Single substitutions in an antibody Fv modelled against a LytTR family DNA-binding domain

The target was a LytTR family transcriptional regulator DNA-binding domain-containing protein from Eubacteriales.

Target sequence: MVENNVESVRENDRYLEAIINRKKRTIPIASIEYVESRGRKIVLHLGCGEMTFYSKISEIEEKLVNNGFVRVHQSFMVRMADISKISRTAIKCGKIEVPVSRRYYGELRKILE

Starting Fv, with heavy chain (HC) and light chain (LC) each numbered sequentially: VH: QVQLVQSGAEVKKPGSSVKVSCKASGYDFTSGSLHWVRQAPGQGLEWMGWIRPRFGTPQYNEKFKGRVTITADKSTSTAYMELSSLRSEDTAVYYCARPTDMTPYWGQGTTVTVSS VL: DIQMTQSPSSLSASVGDRVTITCKASQNNYGLVAWYQQKPGKAPKSLISSFGDLQSGVPSRFSGSGSGTDFTLTISSLQPEDFATYFCQQSYGRTPTFGQGTKVEIK

Predicted starting complex, target first:
Amino acid sequence: MVENNVESVRENDRYLEAIINRKKRTIPIASIEYVESRGRKIVLHLGCGEMTFYSKISEIEEKLVNNGFVRVHQSFMVRMADISKISRTAIKCGKIEVPVSRRYYGELRKILE
Amino acid sequence: QVQLVQSGAEVKKPGSSVKVSCKASGYDFTSGSLHWVRQAPGQGLEWMGWIRPRFGTPQYNEKFKGRVTITADKSTSTAYMELSSLRSEDTAVYYCARPTDMTPYWGQGTTVTVSS
Amino acid sequence: DIQMTQSPSSLSASVGDRVTITCKASQNNYGLVAWYQQKPGKAPKSLISSFGDLQSGVPSRFSGSGSGTDFTLTISSLQPEDFATYFCQQSYGRTPTFGQGTKVEIK
Repeated sequence: MVENNVESVRENDRYLEAIINRKKRTIPIASIEYVESRGRKIVLHLGCGEMTFYSKISEIEEKLVNNGFVRVHQSFMVRMADISKISRTAIKCGKIEVPVSRRYYGELRKILE
Repeated sequence: QVQLVQSGAEVKKPGSSVKVSCKASGYDFTSGSLHWVRQAPGQGLEWMGWIRPRFGTPQYNEKFKGRVTITADKSTSTAYMELSSLRSEDTAVYYCARPTDMTPYWGQGTTVTVSS
Repeated sequence: DIQMTQSPSSLSASVGDRVTITCKASQNNYGLVAWYQQKPGKAPKSLISSFGDLQSGVPSRFSGSGSGTDFTLTISSLQPEDFATYFCQQSYGRTPTFGQGTKVEIK
């Protein structure tokens, strides 16, 4: 059991690429707290700010699943190491609480038990 | 165009409280975080805390030992910072800010003077 | 917390000079350092994003660079309107932290 530490060293060496304001940007995955989908846009929530670009959350999921993130809702991904509490409708991650959808709840319980 | 408009200057006595407002416009108030930063005369910038209005859950700088309360009212797109048990060293300009990687926005500042 | 140590604390330069301001981070912040300009009595104004991009309306004489823990704001040819205090800010940590500021005075 990897008790009390699910952080990955690879997070410090990995980047997400995105087009923001018509330029290609590189975003350190380690700086991302959680991911939100709003319409046709992705919002990356960092500790000190947000980055917004056009994409689908499923595409972001493909890039982040091996970097310590898990999908919890049609519109949210969170960092597994930050999860402190899960219920049928919500998941608490650090300082935030995001909704959990029925589709993801069962799998999340298996992963976190 | 993004705007953060703050309430006016305040003069307060030690031991009292101040509540500063920050009204946001030009963006979705619930799309990200809003921070409070202060600057004492001749000093640098000091982070006080933030709130994500979507969730209503703030985070605070431990230095203030529970004296600061940050809230948000989604219906008016307004954030608030209340600082209690004021001391003379709390004299500062207080800013709200919306940090982003591309275009951070700052309110105009609210001067709070704490004097007997 | 990532501490930002900014230098120099002040400098004097002539119009047309190349000015360099540095910030050193206490640990690697993966290049996520922003730069601000503040004039007396005004709120800070963003100059350079955490990714090194100039903000809208900022003259091209301003540039940011750096890697690891060492970051630099450069003004390639100082203008009279550049008289101000400049701050760096790290954006990687969960708590934003600022450099102490550099006051630029025109001779």

All structures and effects described here came from structure prediction, and no binding was measured.

The first variant, LC R94H, replaced a CDR-L3 arginine that formed salt bridges with target Glu33 and Asp82 while lying near the like-charged Arg79. It was a poorer predicted binder than the starting design, which remained the parent. No reliable pose emerged, but a shorter, mostly neutral histidine would probably struggle to pair with those carboxylates.

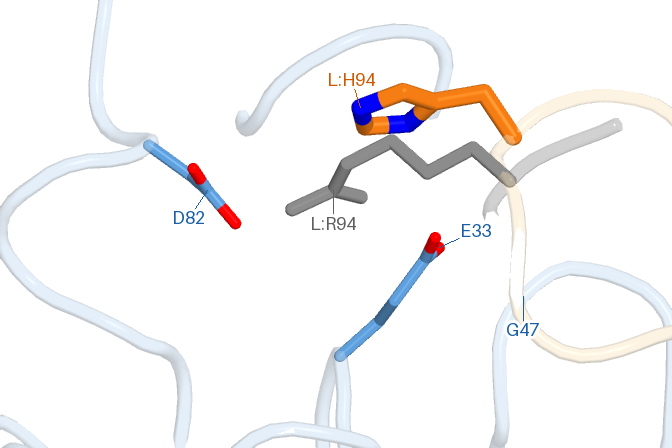
LC R94H with target Glu33, Gly47 and Asp82, showing the old side chain in gray, the new one in orange and target residues in blue. These views use one predicted model apiece and draw its polar contacts as dashes; the discussion ignores those that don't recur across predictions.

LC S91Q lengthened a CDR-L3 residue that only grazed target Cys48. The modelled interaction became much stronger, and this variant became the parent. Gln91 packed against Cys48, while new contacts linked HC Thr57 and Pro58 to target Lys95, and HC Asp101 to target Thr52. The longer side chain may have filled a gap and helped seat both chains.

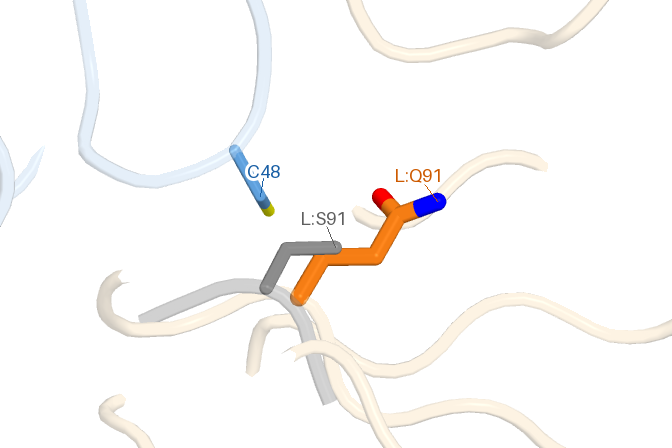
LC S91Q with target Cys48.

LC G31E added an acidic side chain in CDR-L1, where glycine had made no consistent contact. The substitution was predicted to be damaging. Glu31 merely brushed target Thr26, and LC Asp53 lost its salt bridge to target Lys23. Glutamate seemingly disturbed its neighbours without finding a partner of its own.

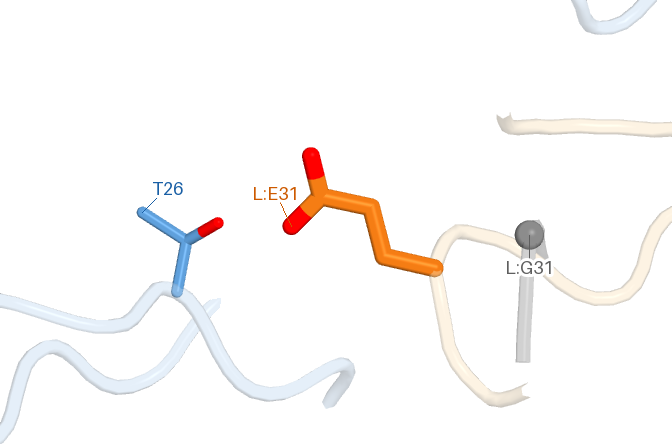
LC G31E with target Thr26.

In CDR-L3, LC P96F exchanged a proline resting against target Cys48 for an aromatic residue. This variant was a far poorer predicted binder and gave no dependable pose. Either the added bulk or the loss of proline's backbone constraint could have been responsible.

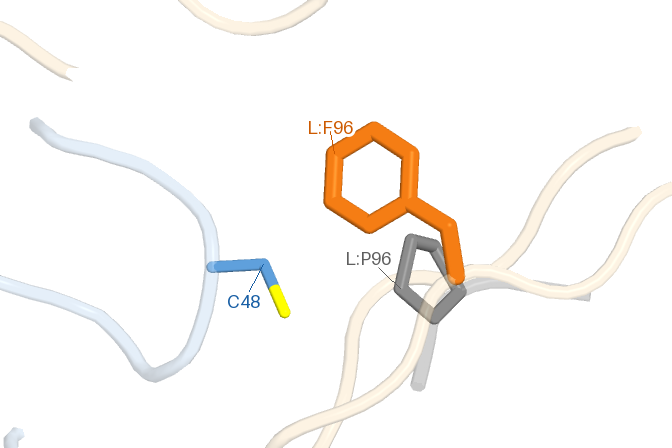
LC P96F with target Cys48.

LC P96V put a residue of similar size in place of the same Cys48-contacting proline. The modelled interaction was again much weaker, with no trustworthy pose. Since valine also fared badly, bulk alone was an unlikely explanation, and the proline ring probably helped shape the loop.

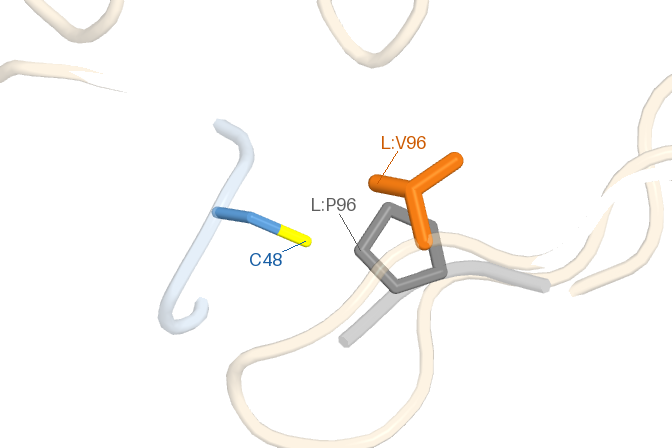
LC P96V with target Cys48.

HC M102G removed a CDR-H3 side chain from a residue that lay along target Leu46 and Cys48 through Met51 and shared a backbone hydrogen bond with Glu50. The modelled interaction weakened. Gly102 made no lasting contact, and HC Pro99 left target Gly49. New packing by HC Trp50 apparently could not replace the broad nonpolar surface of methionine.

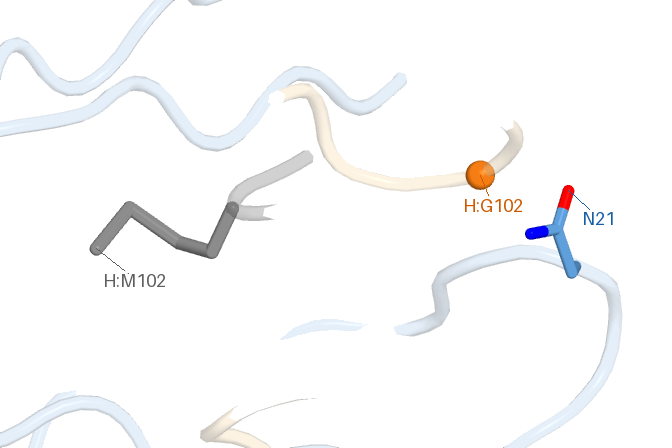
HC M102G with target Asn21, the parent superimposed on the new pose.

HC P99S altered a CDR-H3 proline that sat against target Gly49. The result was a poorer predicted binder. Ser99 had no stable contact, and HC Ser33 lost its hydrogen bonds to target Glu50, suggesting that the rigid proline also helped position the neighbouring loop.

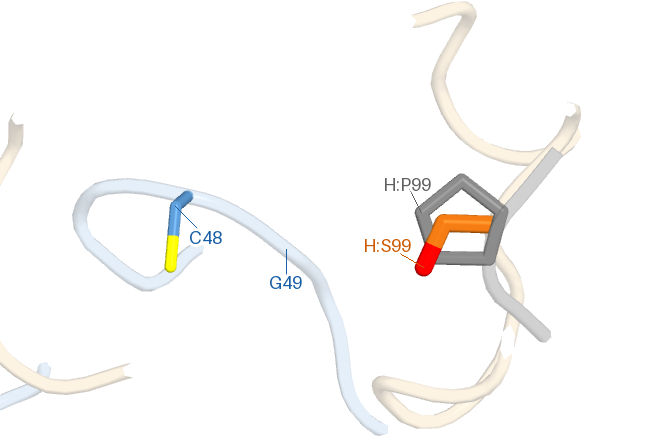
HC P99S with target Cys48 and Gly49.

HC G32H placed a ring in CDR-H1, where glycine made only glancing contact with target Glu50. It was predicted to be tolerated, without advantage, and was not kept. His32 packed against Glu50, but HC Arg98 lost its salt bridge to that residue, so gain and loss may have cancelled.

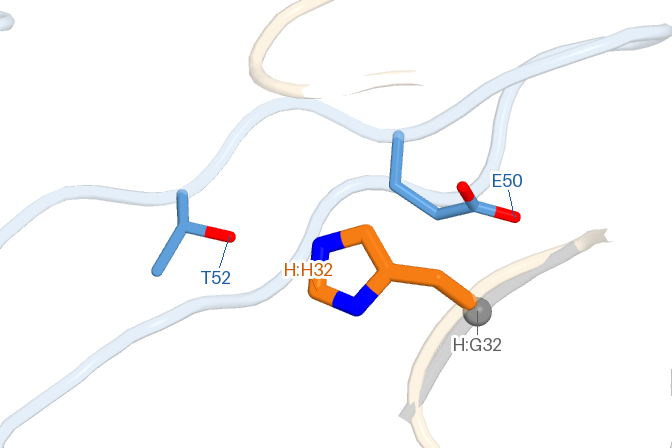
HC G32H with target Glu50 and Thr52.

LC L32A shortened a CDR-L1 leucine that leaned on target Pro28. Predicted binding became much weaker. Ala32 no longer held contact, and although LC Tyr92 now met Pro28, HC Met102 lost its backbone hydrogen bond to target Glu50. Leucine probably provided hydrophobic packing that steadied the wider interface.

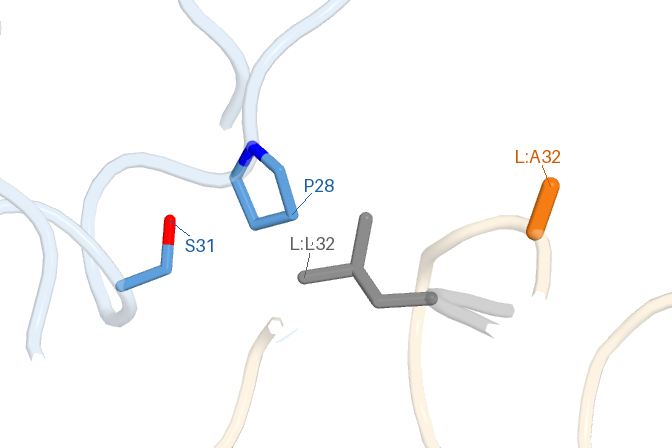
LC L32A with target Pro28 and Ser31.

HC M102N introduced a polar amide in place of the methionine lying along target Leu46 and Cys48 through Met51. This was predicted to be damaging. Asn102 hydrogen-bonded to the backbone of target Thr52, but HC Asp101 lost its own bond there and the methionine packing disappeared. Together with the glycine variant, this pointed to a need for a long nonpolar side chain.

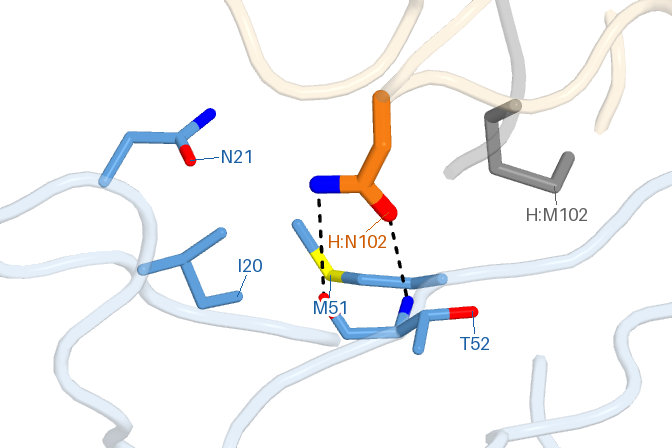
HC M102N with target Ile20, Asn21, Met51 and Thr52, the parent superimposed on the new pose.

HC D28I removed a CDR-H1 carboxylate that paired with target Arg38. The modelled interaction was essentially unchanged, and the parent was retained. Ile28 made no persistent contact, so the salt bridge seemed to contribute little, as often happens when charges are exposed to water.

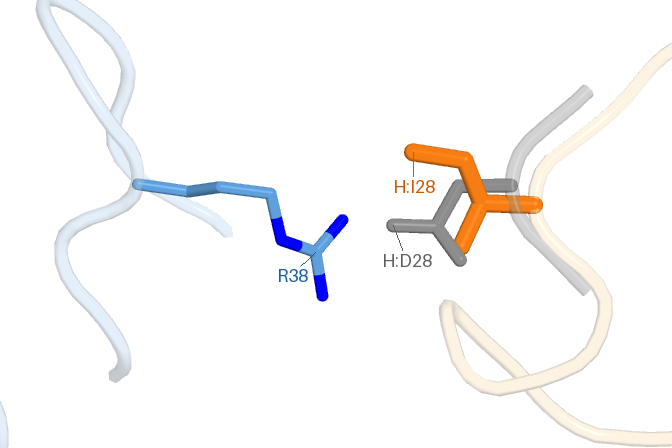
HC D28I with target Arg38.

LC D53A took away a CDR-L2 carboxylate that bridged to target Lys23 and Arg25. The variant was a poorer predicted binder. Ala53 lay loosely near target Ile20 and Asn21, and contacts shifted in both chains. Pairing with this basic patch probably helped hold the light chain in place.

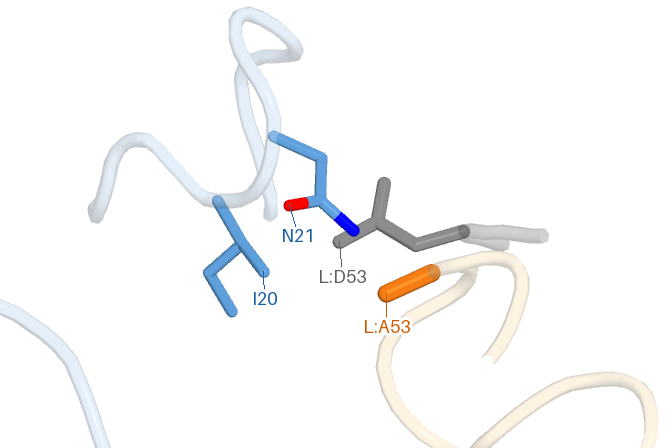
LC D53A with target Ile20 and Asn21, the parent superimposed on the new pose.

LC Y92G stripped CDR-L3 of a ring that covered Ala30 and Ser31 in a target helix. The modelled interaction grew weaker. Gly92 only skimmed target Ser31 and Cys48, and HC His35 lost its hydrogen bond to the Cys48 backbone. Lost packing and a more flexible loop could both have contributed.

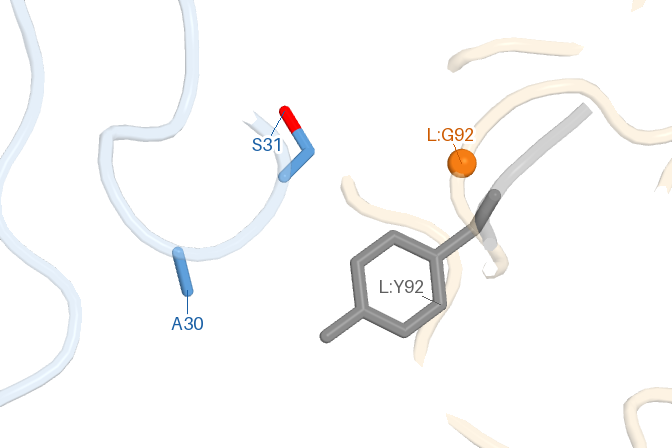
LC Y92G with target Ala30 and Ser31.

LC Y30P replaced a CDR-L1 tyrosine that packed against target Pro28. It was predicted to be severely damaging. Pro30 still touched Pro28, so the local contact did not explain the result. HC His35, Pro58 and Asp101 all lost contacts, perhaps because proline reshaped the loop and shifted the Fv on the target.

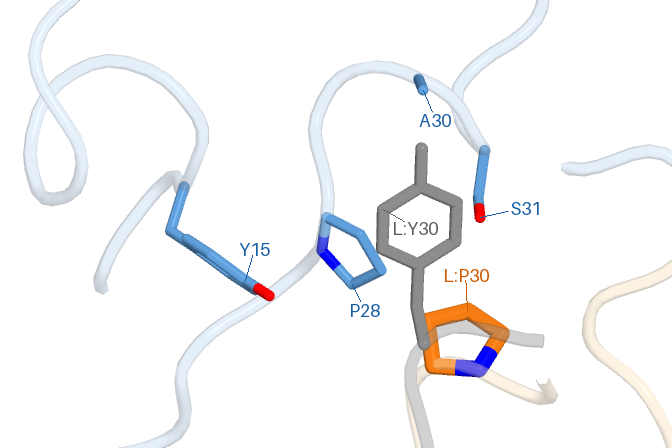
LC Y30P with target Tyr15, Pro28, Ala30 and Ser31.

HC S33H enlarged a CDR-H1 residue that hydrogen-bonded to target Glu50. The substitution was predicted to be advantageous, and this variant, which also carried LC S91Q, became the parent. His33 kept the Glu50 bonds, packed against target Cys48 and Gly49, and bonded to the backbone of Gly47 and Gly49. Glycines leave a backbone accessible, which likely suited the polar ring and outweighed the loss of hydrogen bonds from HC Thr57 and Pro58 to target Lys95.

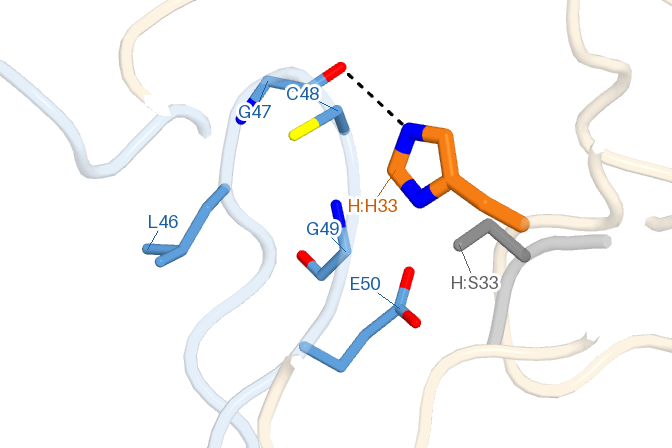
HC S33H with target Leu46, Gly47, Cys48, Gly49 and Glu50.

HC R54Y changed a CDR-H2 arginine that paired with target Glu36 and packed against Phe76, close to the like-charged Arg38. The variant was a much poorer predicted binder, and its pose was uncertain. Tyrosine could not form the salt bridge, which presumably mattered more than any relief of repulsion.

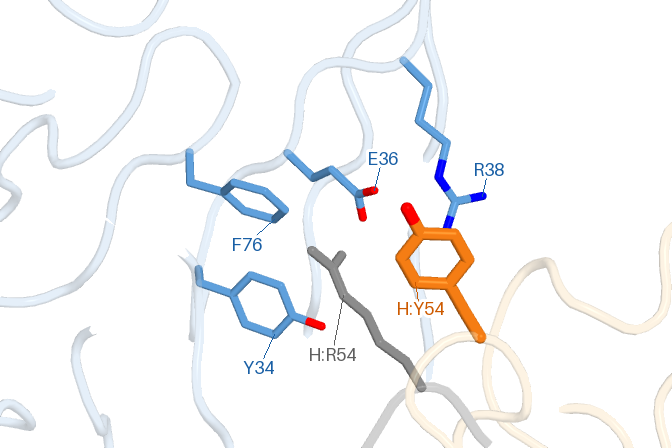
HC R54Y with target Tyr34, Glu36, Arg38 and Phe76.

HC T57A trimmed a CDR-H2 threonine that touched target Lys95. This was predicted to be tolerated but brought no gain, so the parent stayed. Ala57 still packed against Lys95, suggesting that a methyl group was enough.

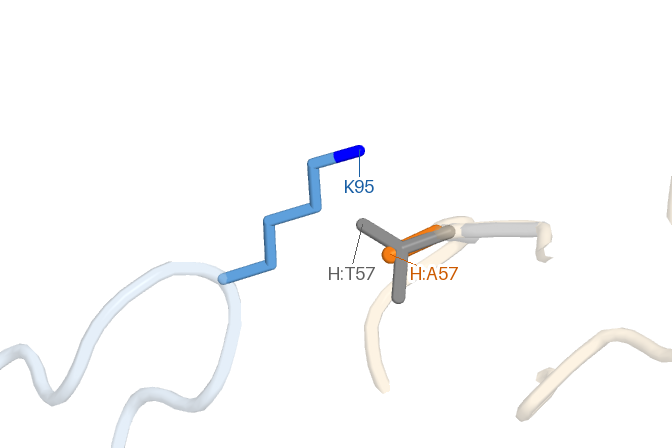
HC T57A with target Lys95.

HC H35L substituted a nonpolar residue for a CDR-H1 histidine that packed against target Cys48 and hydrogen-bonded to its backbone. The modelled interaction weakened sharply. Leu35 made no regular contact, and HC His33 lost its hold on target Gly49 and its backbone hydrogen bond to Glu50. His35 probably anchored the target loop where His33 could engage it.

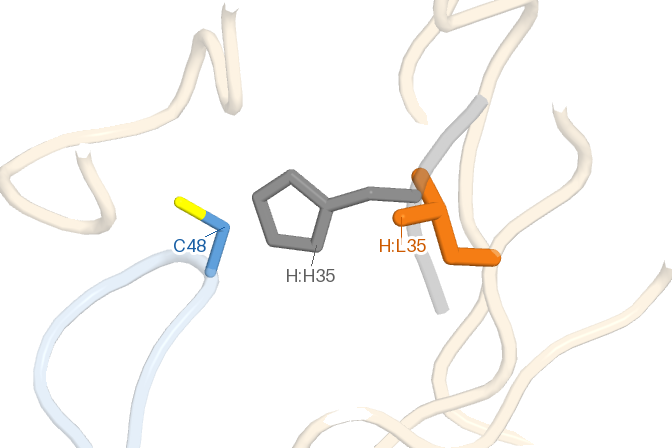
HC H35L with target Cys48.

The best design was therefore LC S91Q + HC S33H, a far better predicted binder than the starting Fv, with a confidently modelled interface.

Final sequence: VH: QVQLVQSGAEVKKPGSSVKVSCKASGYDFTSGHLHWVRQAPGQGLEWMGWIRPRFGTPQYNEKFKGRVTITADKSTSTAYMELSSLRSEDTAVYYCARPTDMTPYWGQGTTVTVSS VL: DIQMTQSPSSLSASVGDRVTITCKASQNNYGLVAWYQQKPGKAPKSLISSFGDLQSGVPSRFSGSGSGTDFTLTISSLQPEDFATYFCQQQYGRTPTFGQGTKVEIK

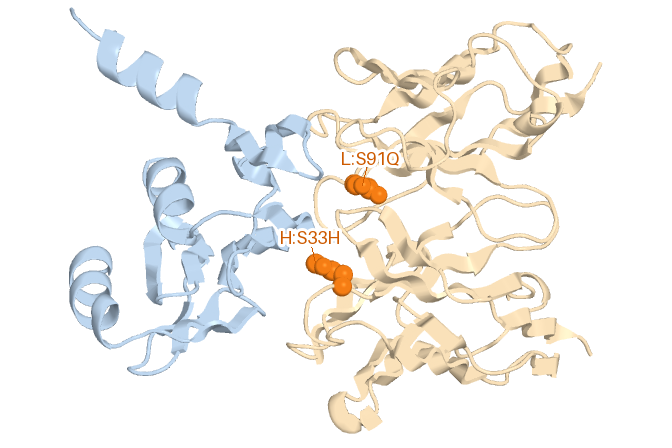
The final complex, with the target in pale blue, the Fv in pale orange and side chains that differ from the start as orange spheres.

Overall, the predictions favored a close grip on the target's Gly47 to Gly49 loop and the strand that follows it. This called for histidines at HC 33 and 35 to hydrogen-bond to the backbone, a long nonpolar methionine at HC 102, and prolines at HC 99 and LC 96. Glutamine was strongly preferred to serine at LC 91, although it was not a prominent contact in the final model and may have acted partly indirectly.

Around that centre, the models favored large hydrophobic or aromatic side chains, with LC Tyr30 and Leu32 against target Pro28 and LC Tyr92 against target Ala30 and Ser31. They also favored complementary charge, with HC Arg54 facing target Glu36, LC Arg94 facing target Glu33 and LC Asp53 facing target Arg25. HC positions 28, 32 and 57 each accepted the substitution tried. The changes to avoid, by these predictions, were shrinking the packing residues, neutralizing those favored charges, replacing either proline, making HC 35 nonpolar, and introducing proline at LC 30 or glutamate at LC 31.